Nanobody changes against a Paenarthrobacter DUF3168 protein

A loop tyrosine, with three side chains of the starting nanobody gathered around it, is the landmark of this site on the DUF3168 domain-containing protein from Paenarthrobacter. Nearby are strands bearing leucines, arginines and a phenylalanine.

Target, possibly one domain of the protein: MASLPSALLWLIEYLDNNLTEEVRGEVPRNRPTVFVMVTTAGGDDRTSVTAAPQLLVESWADTILNAEALARKVDGLVGAAHGVTIDGVYCKGARRFGLPYESPVPESDAARYRQLVSLTFRRTE

Starting nanobody: QVQLQESGGGLVQAGGSLRLSCAASGSTSTPLAMGWYRQAPGKQREFVAISFESETNYAGSVKGRFTISRDNAKNTVYLQMNSLEPEDTAVYYCNVAVNGEGYWGQGTQVTVSA

Structure prediction before any mutation:
């Protein structure tokens, strides 16, 4: 890991530590039926006018009900992220924007929910 | 410091239409996301529609009847609700994501009579 990991990598590790479902930064080649994906929101990491980068968390499942259930679990975990330290990186704050929302995957029968979140950090070293 | 002003709710007969508006003031940045949620009595707040950058998404129960749009110059999001049904009766809440923060409106009542 680099000296200060991105918000993306920190959140992936946090969720992976707290979920049985696979957590990834991209859609895997051998896609699990149920998994969580985290990407940078806004599509451009260079959008520096915000106080903290915003992340898009996706909960994928075989049915819309299962995707919603996973998304609500993820929502709770993000809400509990403040005060957690991973590899010397302390989460100072965690924000969720609205509730998870239904976001169908184009040309796929997979179900998906999305949520926008933002995290702020400091290094404990 | 961001304030949300919702308007457009009211009483309407089934089959009718309403247009909700939500203006976000107190920020110079364009919101990353603006959306609508609703809560009927005794139920959890549920997703209705969201505009996230150039993407729009709808709950299955409203797709084809409701249209979300936004005016970034005014930081305002709209929800055009057509073919309203009694099951659409709820308090509708605006939600805005801007500058790494999320904001909820106070809600506007929509009542659809049979």
């Amino acid at each position: 890991m680099a000296s200060l990991p991105s918000a993306l990598l920190w959140l992936i590790e946090y969720l992976d530590n707290n979920l049985t479902e696979e957590v990834r930064g991209e859609v895997p080649r051998n896609r699990p039926t149920v998994f969580v994906m985290v990407t940078t929101a806004g599509g451009d990491d260079r959008t520096s006018v915000t106080a903290a980068p915003q992340l898009l968390v996706e909960s994928w499942a075989d049915t819309i009900l299962n995707a919603e259930a996973l998304a609500r679990k993820v929502d709770g975990l993000v809400g509990a992220a403040h005060g957690v330290t991973i590899d010397g990186v302390y989460c100072k704050g965690a924000r969720r924007f609205g509730l998870p929302y239904e976001s169908p995957v184009p040309e796929s029968d997979a179900a998906r929910y999305r949520q926008l979140v933002s995290l702020t950090f400091r290094r404990t070293e | 410091q961001v304030q949300l002003q919702e308007s457009g709710g009211g009483l309407v007969q089934a089959g009718g239409s309403l247009r909700l508006s939500c203006a976000a003031s107190g920020s110079t940045s364009t919101p990353l996301a603006m959306g609508w949620y609703r809560q009927a009595p005794g139920k959890q707040r549920e997703f209705v529609a969201i505009s996230f950058e150039s993407e729009t998404n709808y709950a299955g129960s409203v797709k084809g009847r409701f249209t979300i749009s936004r005016d970034n110059a005014k930081n305002t999001v709209y929800l055009q609700m057509n073919s309203l049904e009694p099951e659409d009766t709820a308090v509708y809440y605006c939600n805005v994501a801007v500058n790494g923060e999320g904001y909820w409106g106070q809600g506007t009542q929509v009542t659809v009579s049979a």

Every structure here is predicted, and every outcome comes from scoring those modelled interfaces rather than from measurement. Numbering is sequential along each chain, with no antibody scheme, which makes that target tyrosine Y101. All changes are in the nanobody, and each mutant is built on the running best and compared with it.

1. N95H replaces a CDR3 asparagine that hydrogen-bonds to the backbone of target G98. The change is predicted to be harmful, and the starting design stays. No reliable pose emerges, perhaps because a bulkier ring cannot reproduce the amide's approach to the backbone.

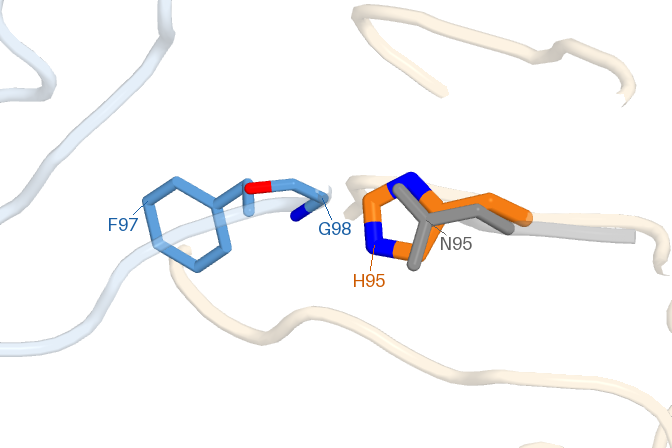
N95H beside target F97 and G98, with the old side chain gray, the new one orange and target residues blue. These views use one predicted model apiece and draw its polar contacts as dashes; a bond that most other predictions lack is treated as absent in the text.

2. E55Y/N57Y/G100V alters a salt bridge to target R114, an asparagine resting on target Y101 and S103, and a glycine grazing the target around F97. The mutant comes out behind in the prediction and cannot be placed with confidence. Lost charge pairing or crowding could be responsible, but the changes are not separated.

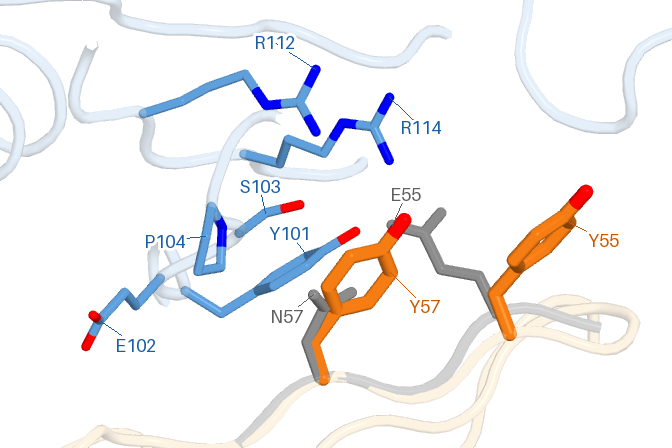
E55Y/N57Y overlaid on the earlier pose, near target Y101, S103 and R114.

3. L32W/F52W enlarges two hydrophobic residues: L32 in CDR1 lies against target Q54 and L116, and F52 in CDR2 against target A41, L56 and L116. This is a better predicted binder and becomes the running best. Both keep their partners, while W32 adds target A41 and F97 and W52 hydrogen-bonds to target Y101. Broader coverage of the hydrophobic patch probably outweighs two lost hydrogen bonds, from nanobody Y37 and E53 to the target backbone at L99 and G42.

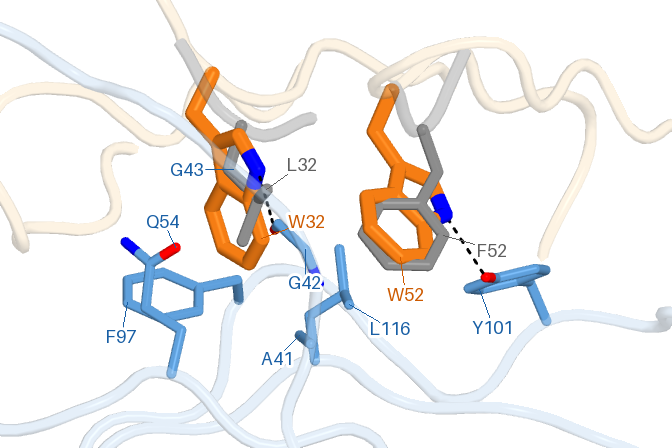
L32W/F52W with target A41, Q54, F97, Y101 and L116.

4. I50Q/E53H/A59R is confined to CDR2. I50 leans on target Y101, E53 contacts target G42 and hydrogen-bonds to the G43 backbone, and A59 brushes target E102. The mutant is far inferior by the score, with no dependable pose. Putting a polar amide where isoleucine meets the tyrosine is one possible cause.

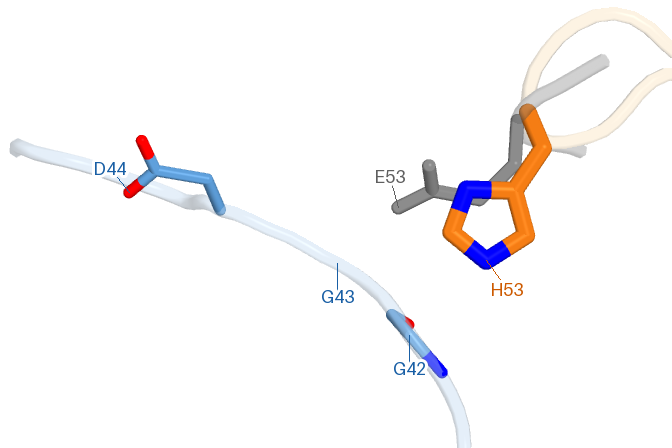
E53H overlaid on the earlier pose, beside target G42, G43 and D44.

5. In S29N/E53D/N57S, the old S29 only skims target T47, E53 holds the target's G42–G43 loop, and N57 meets target Y101 and S103. Together the changes are predicted to be helpful, and all are kept. N29 and D53 make no lasting contact, while S57 stays against target Y101 and hydrogen-bonds to the E102 backbone. A small hydroxyl side chain may suit this loop, though its share is not isolated.

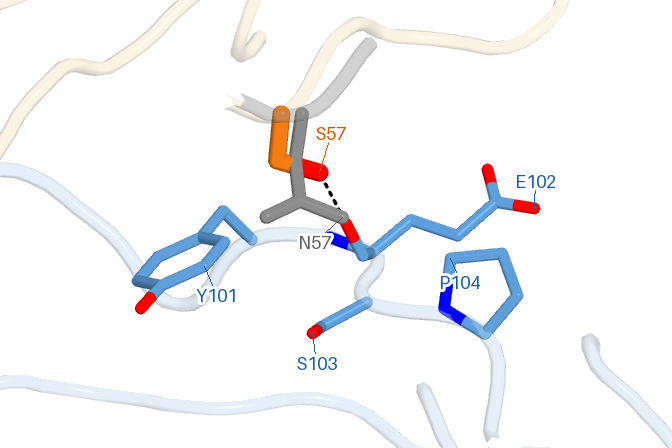
N57S beside the target loop from Y101 to P104.

6. G102Q adds a side chain to a CDR3 glycine in faint contact with target F97. The result is expected to be a much weaker binder, so glycine stays. Q102 does rest on target F97 and hydrogen-bond to the backbone of R96 and G98, but nanobody E55 loses its hydrogen bond to target S103. These contacts do not explain so large a drop; the loop may need glycine's flexibility.

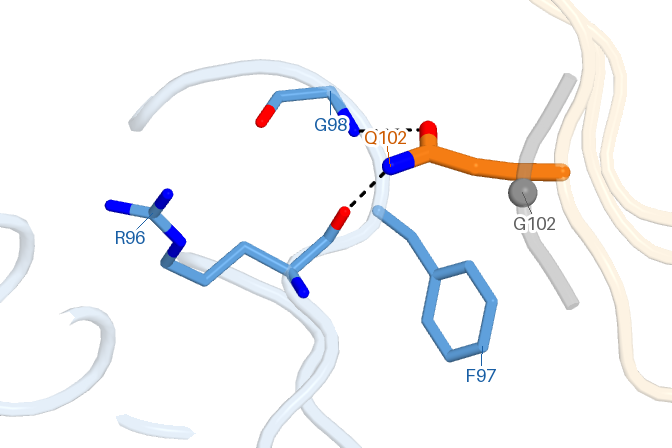
G102Q with target R96, F97 and G98.

7. D53E/S54K/V98I changes two CDR2 residues and one in CDR3, none in steady contact with the target. It comes out ahead in the prediction and is the new running best. E53 and K54 merely brush the target around G42, and I98 finds no consistent partner, so the contacts leave the gain unexplained.

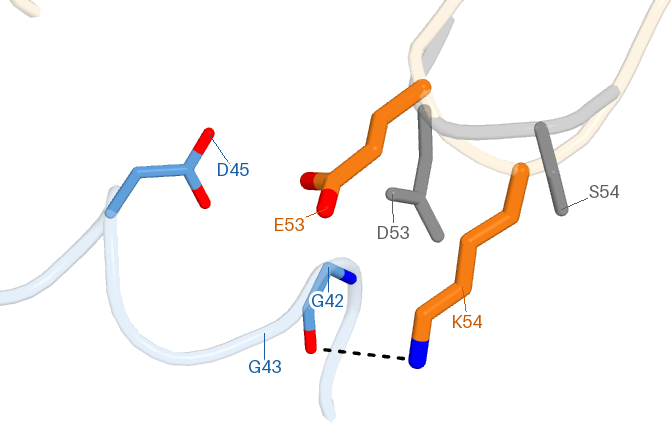
D53E/S54K near target G42, G43 and D45.

8. A33L lengthens a CDR1 side chain that just reaches target L116. The mutant is expected to be a stronger binder and is carried forward. L33 now sits against that leucine, although nanobody Q44 loses a hydrogen bond to target R72 and nanobody N95 its packing with target G98. The added carbons likely fill space that alanine leaves empty.

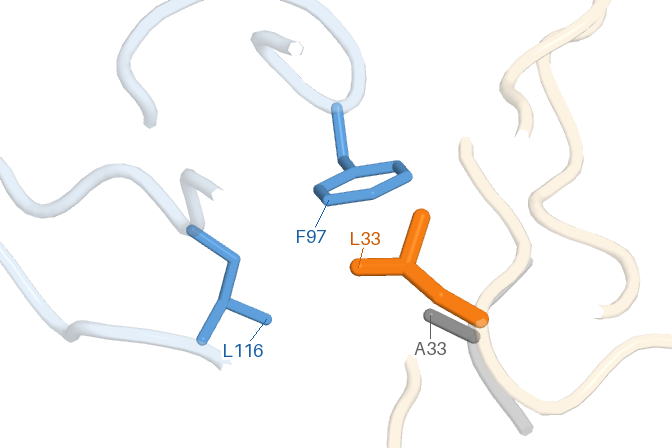
A33L with target F97 and L116.

9. W52Y replaces the tryptophan that covers target A41, L56 and L116 and hydrogen-bonds to Y101. This makes a far poorer predicted binder. Y52 retains only target L116, and nanobody S57 no longer rests on target Y101. Tyrosine apparently cannot match the indole's breadth or the position of its hydrogen-bond donor, and W52 stays.

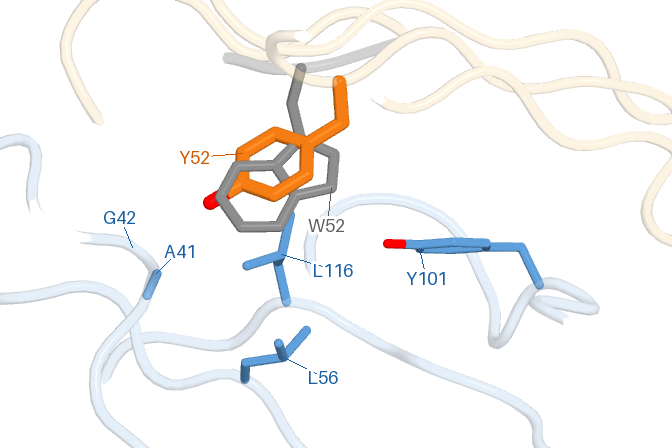
W52Y among target A41, L56, Y101 and L116.

10. T30A/L33P/G100T involves a threonine with no regular partner, the leucine on target L116, and a glycine lightly touching target R95 and F97. The set is predicted to be very harmful, and no trustworthy pose results. Proline could distort CDR1, or position 100 may lack room for a branched side chain, which would also fit mutant 2.

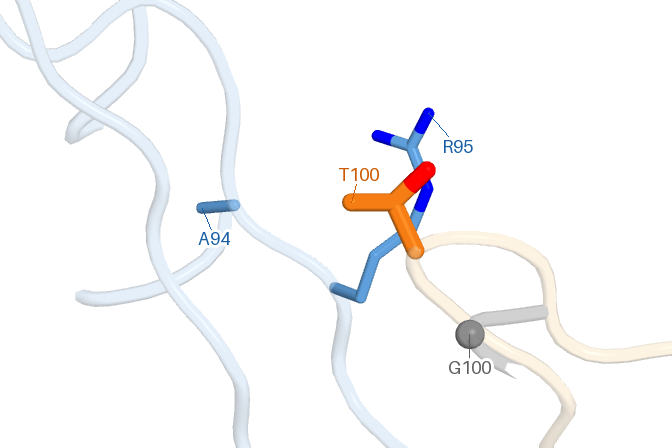
G100T overlaid on the earlier pose, near target A94 and R95.

11. E53Y/S57L/N95I replaces a glutamate skimming target G43 and D44, along with the serine and asparagine that bond to the target backbone at E102 and G98. The mutant falls far behind in the prediction, its placement uncertain. Neither leucine nor isoleucine can make a side-chain hydrogen bond, a plausible reason that agrees with mutant 1.

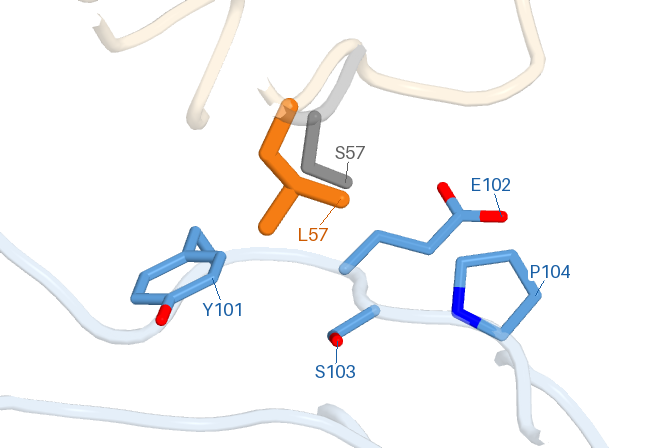
S57L overlaid on the earlier pose, beside target Y101 to P104.

12. W32L/E101R shrinks the tryptophan now lying on target Q54 and F97 and reverses the charge of the CDR3 glutamate paired with target R95. By the score it is greatly inferior. Without a convincing pose the cause is a guess, but two facing arginines would be expected to repel.

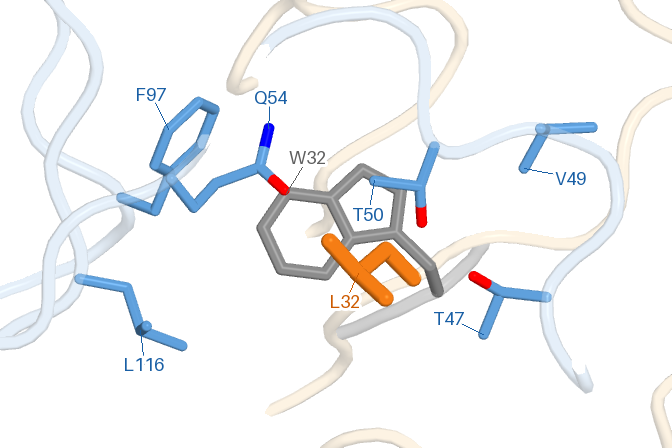
W32L overlaid on the earlier pose, with target Q54, F97 and L116.

13. W32N/S57Y swaps that same tryptophan for a small amide and enlarges the serine beside target Y101 and E102. Much weaker binding is expected, and the model settles on no clear arrangement. Lost hydrophobic cover at 32 and crowding at 57 are both plausible.

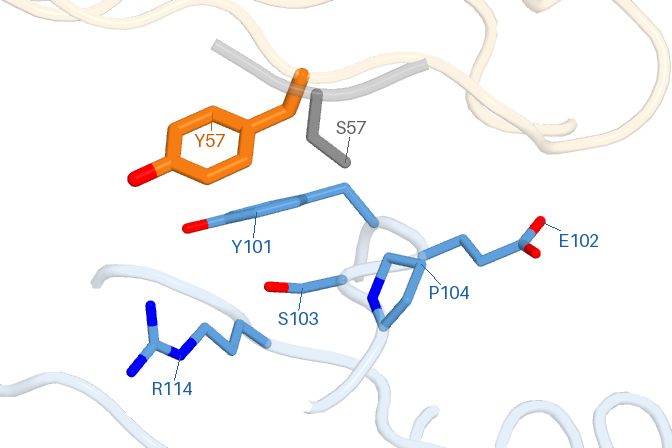
S57Y overlaid on the earlier pose, near target Y101, E102, S103 and R114.

14. T30I/I50T/Y58L changes the unengaged T30, the isoleucine against target Y101, and a tyrosine grazing target E102. The mutant is a much poorer predicted binder and lacks a reliable pose. As in mutant 4, position 50 turns polar, which suggests that the target tyrosine prefers a hydrophobic neighbour there.

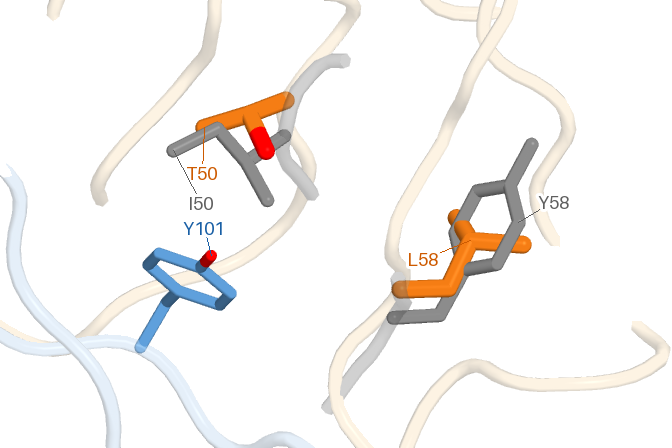
I50T/Y58L overlaid on the earlier pose, with target Y101.

15. W32L/L33A restores two starting residues, removing the tryptophan on target Q54 and F97 and the leucine on target L116. It comes out behind in the prediction. L32 touches all three of those target residues, but A33 hardly reaches L116, and the contacts lost in mutant 8 return. Given that mutant, losing L33 probably explains at least part of the decline.

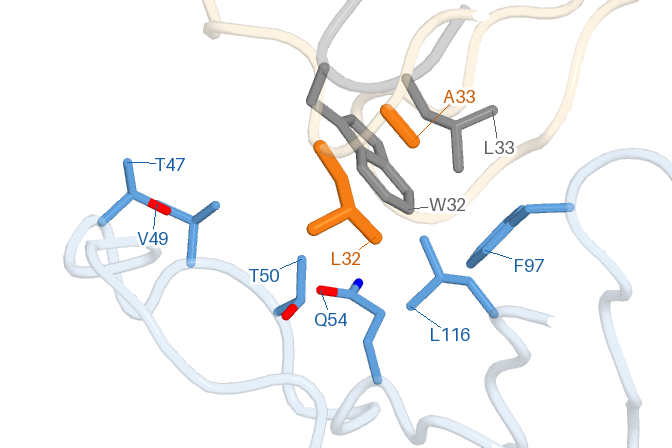
W32L/L33A with target Q54, F97 and L116.

16. W32G/A97Y/N99V alters two residues that rest on target F97, the CDR1 tryptophan and a CDR3 alanine, plus an asparagine with no stable contact. The combination is predicted to be severely harmful, and no pose is convincing. Glycine may leave a hollow on one side of the phenylalanine while tyrosine overfills the other.

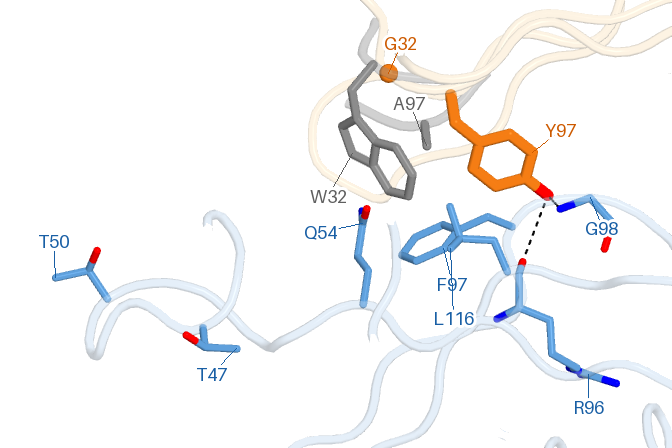
W32G/A97Y overlaid on the earlier pose, around target Q54, F97, G98 and L116.

The overall best is mutant 8, a far better predicted binder than the start, with a confidently modelled interface. It carries S29N/L32W/A33L/F52W/S54K/N57S/V98I, position 53 having returned to glutamate.

Final nanobody: QVQLQESGGGLVQAGGSLRLSCAASGSTNTPWLMGWYRQAPGKQREFVAISWEKETSYAGSVKGRFTISRDNAKNTVYLQMNSLEPEDTAVYYCNVAINGEGYWGQGTQVTVSA

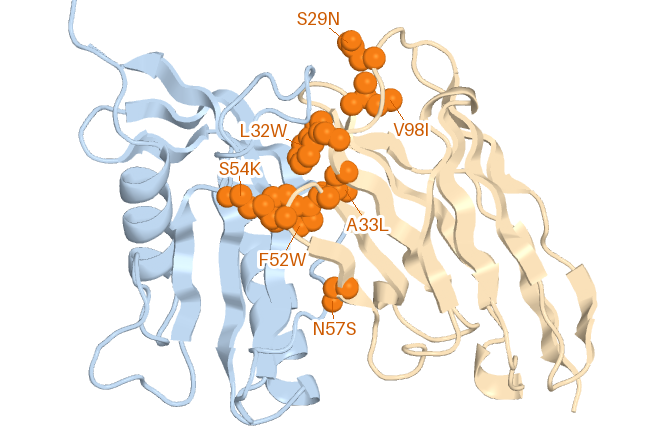
The final complex, with the target pale blue, the nanobody pale orange and side chains that differ from the start as orange spheres.

The predictions favor generous hydrophobic cover on the target's strands: nanobody W52 over target A41, L56 and L116, nanobody L33 on target L116, and nanobody W32 on target Q54 and F97. Single changes support W52 and L33, whereas W32 is tested only in combinations. Around target Y101 they favor hydrophobic I50 beside framework F47, a small polar S57 reaching the target backbone, and acidic E55 paired with target R114.

Along the target's R95–L99 stretch, the preferred nanobody keeps E101 for the salt bridge, a compact A97, and N95 for the backbone hydrogen bond, with framework Y37, R45 and W104 supplying packing. The predictions argue directly against tyrosine at nanobody position 52, histidine at 95 and glutamine at 102. On the weaker evidence of combined changes, they also discourage polar residues at 50, bulky ones at 57 or 97, branched ones at 100, proline at 33, and losing the negative charge at 55 or 101.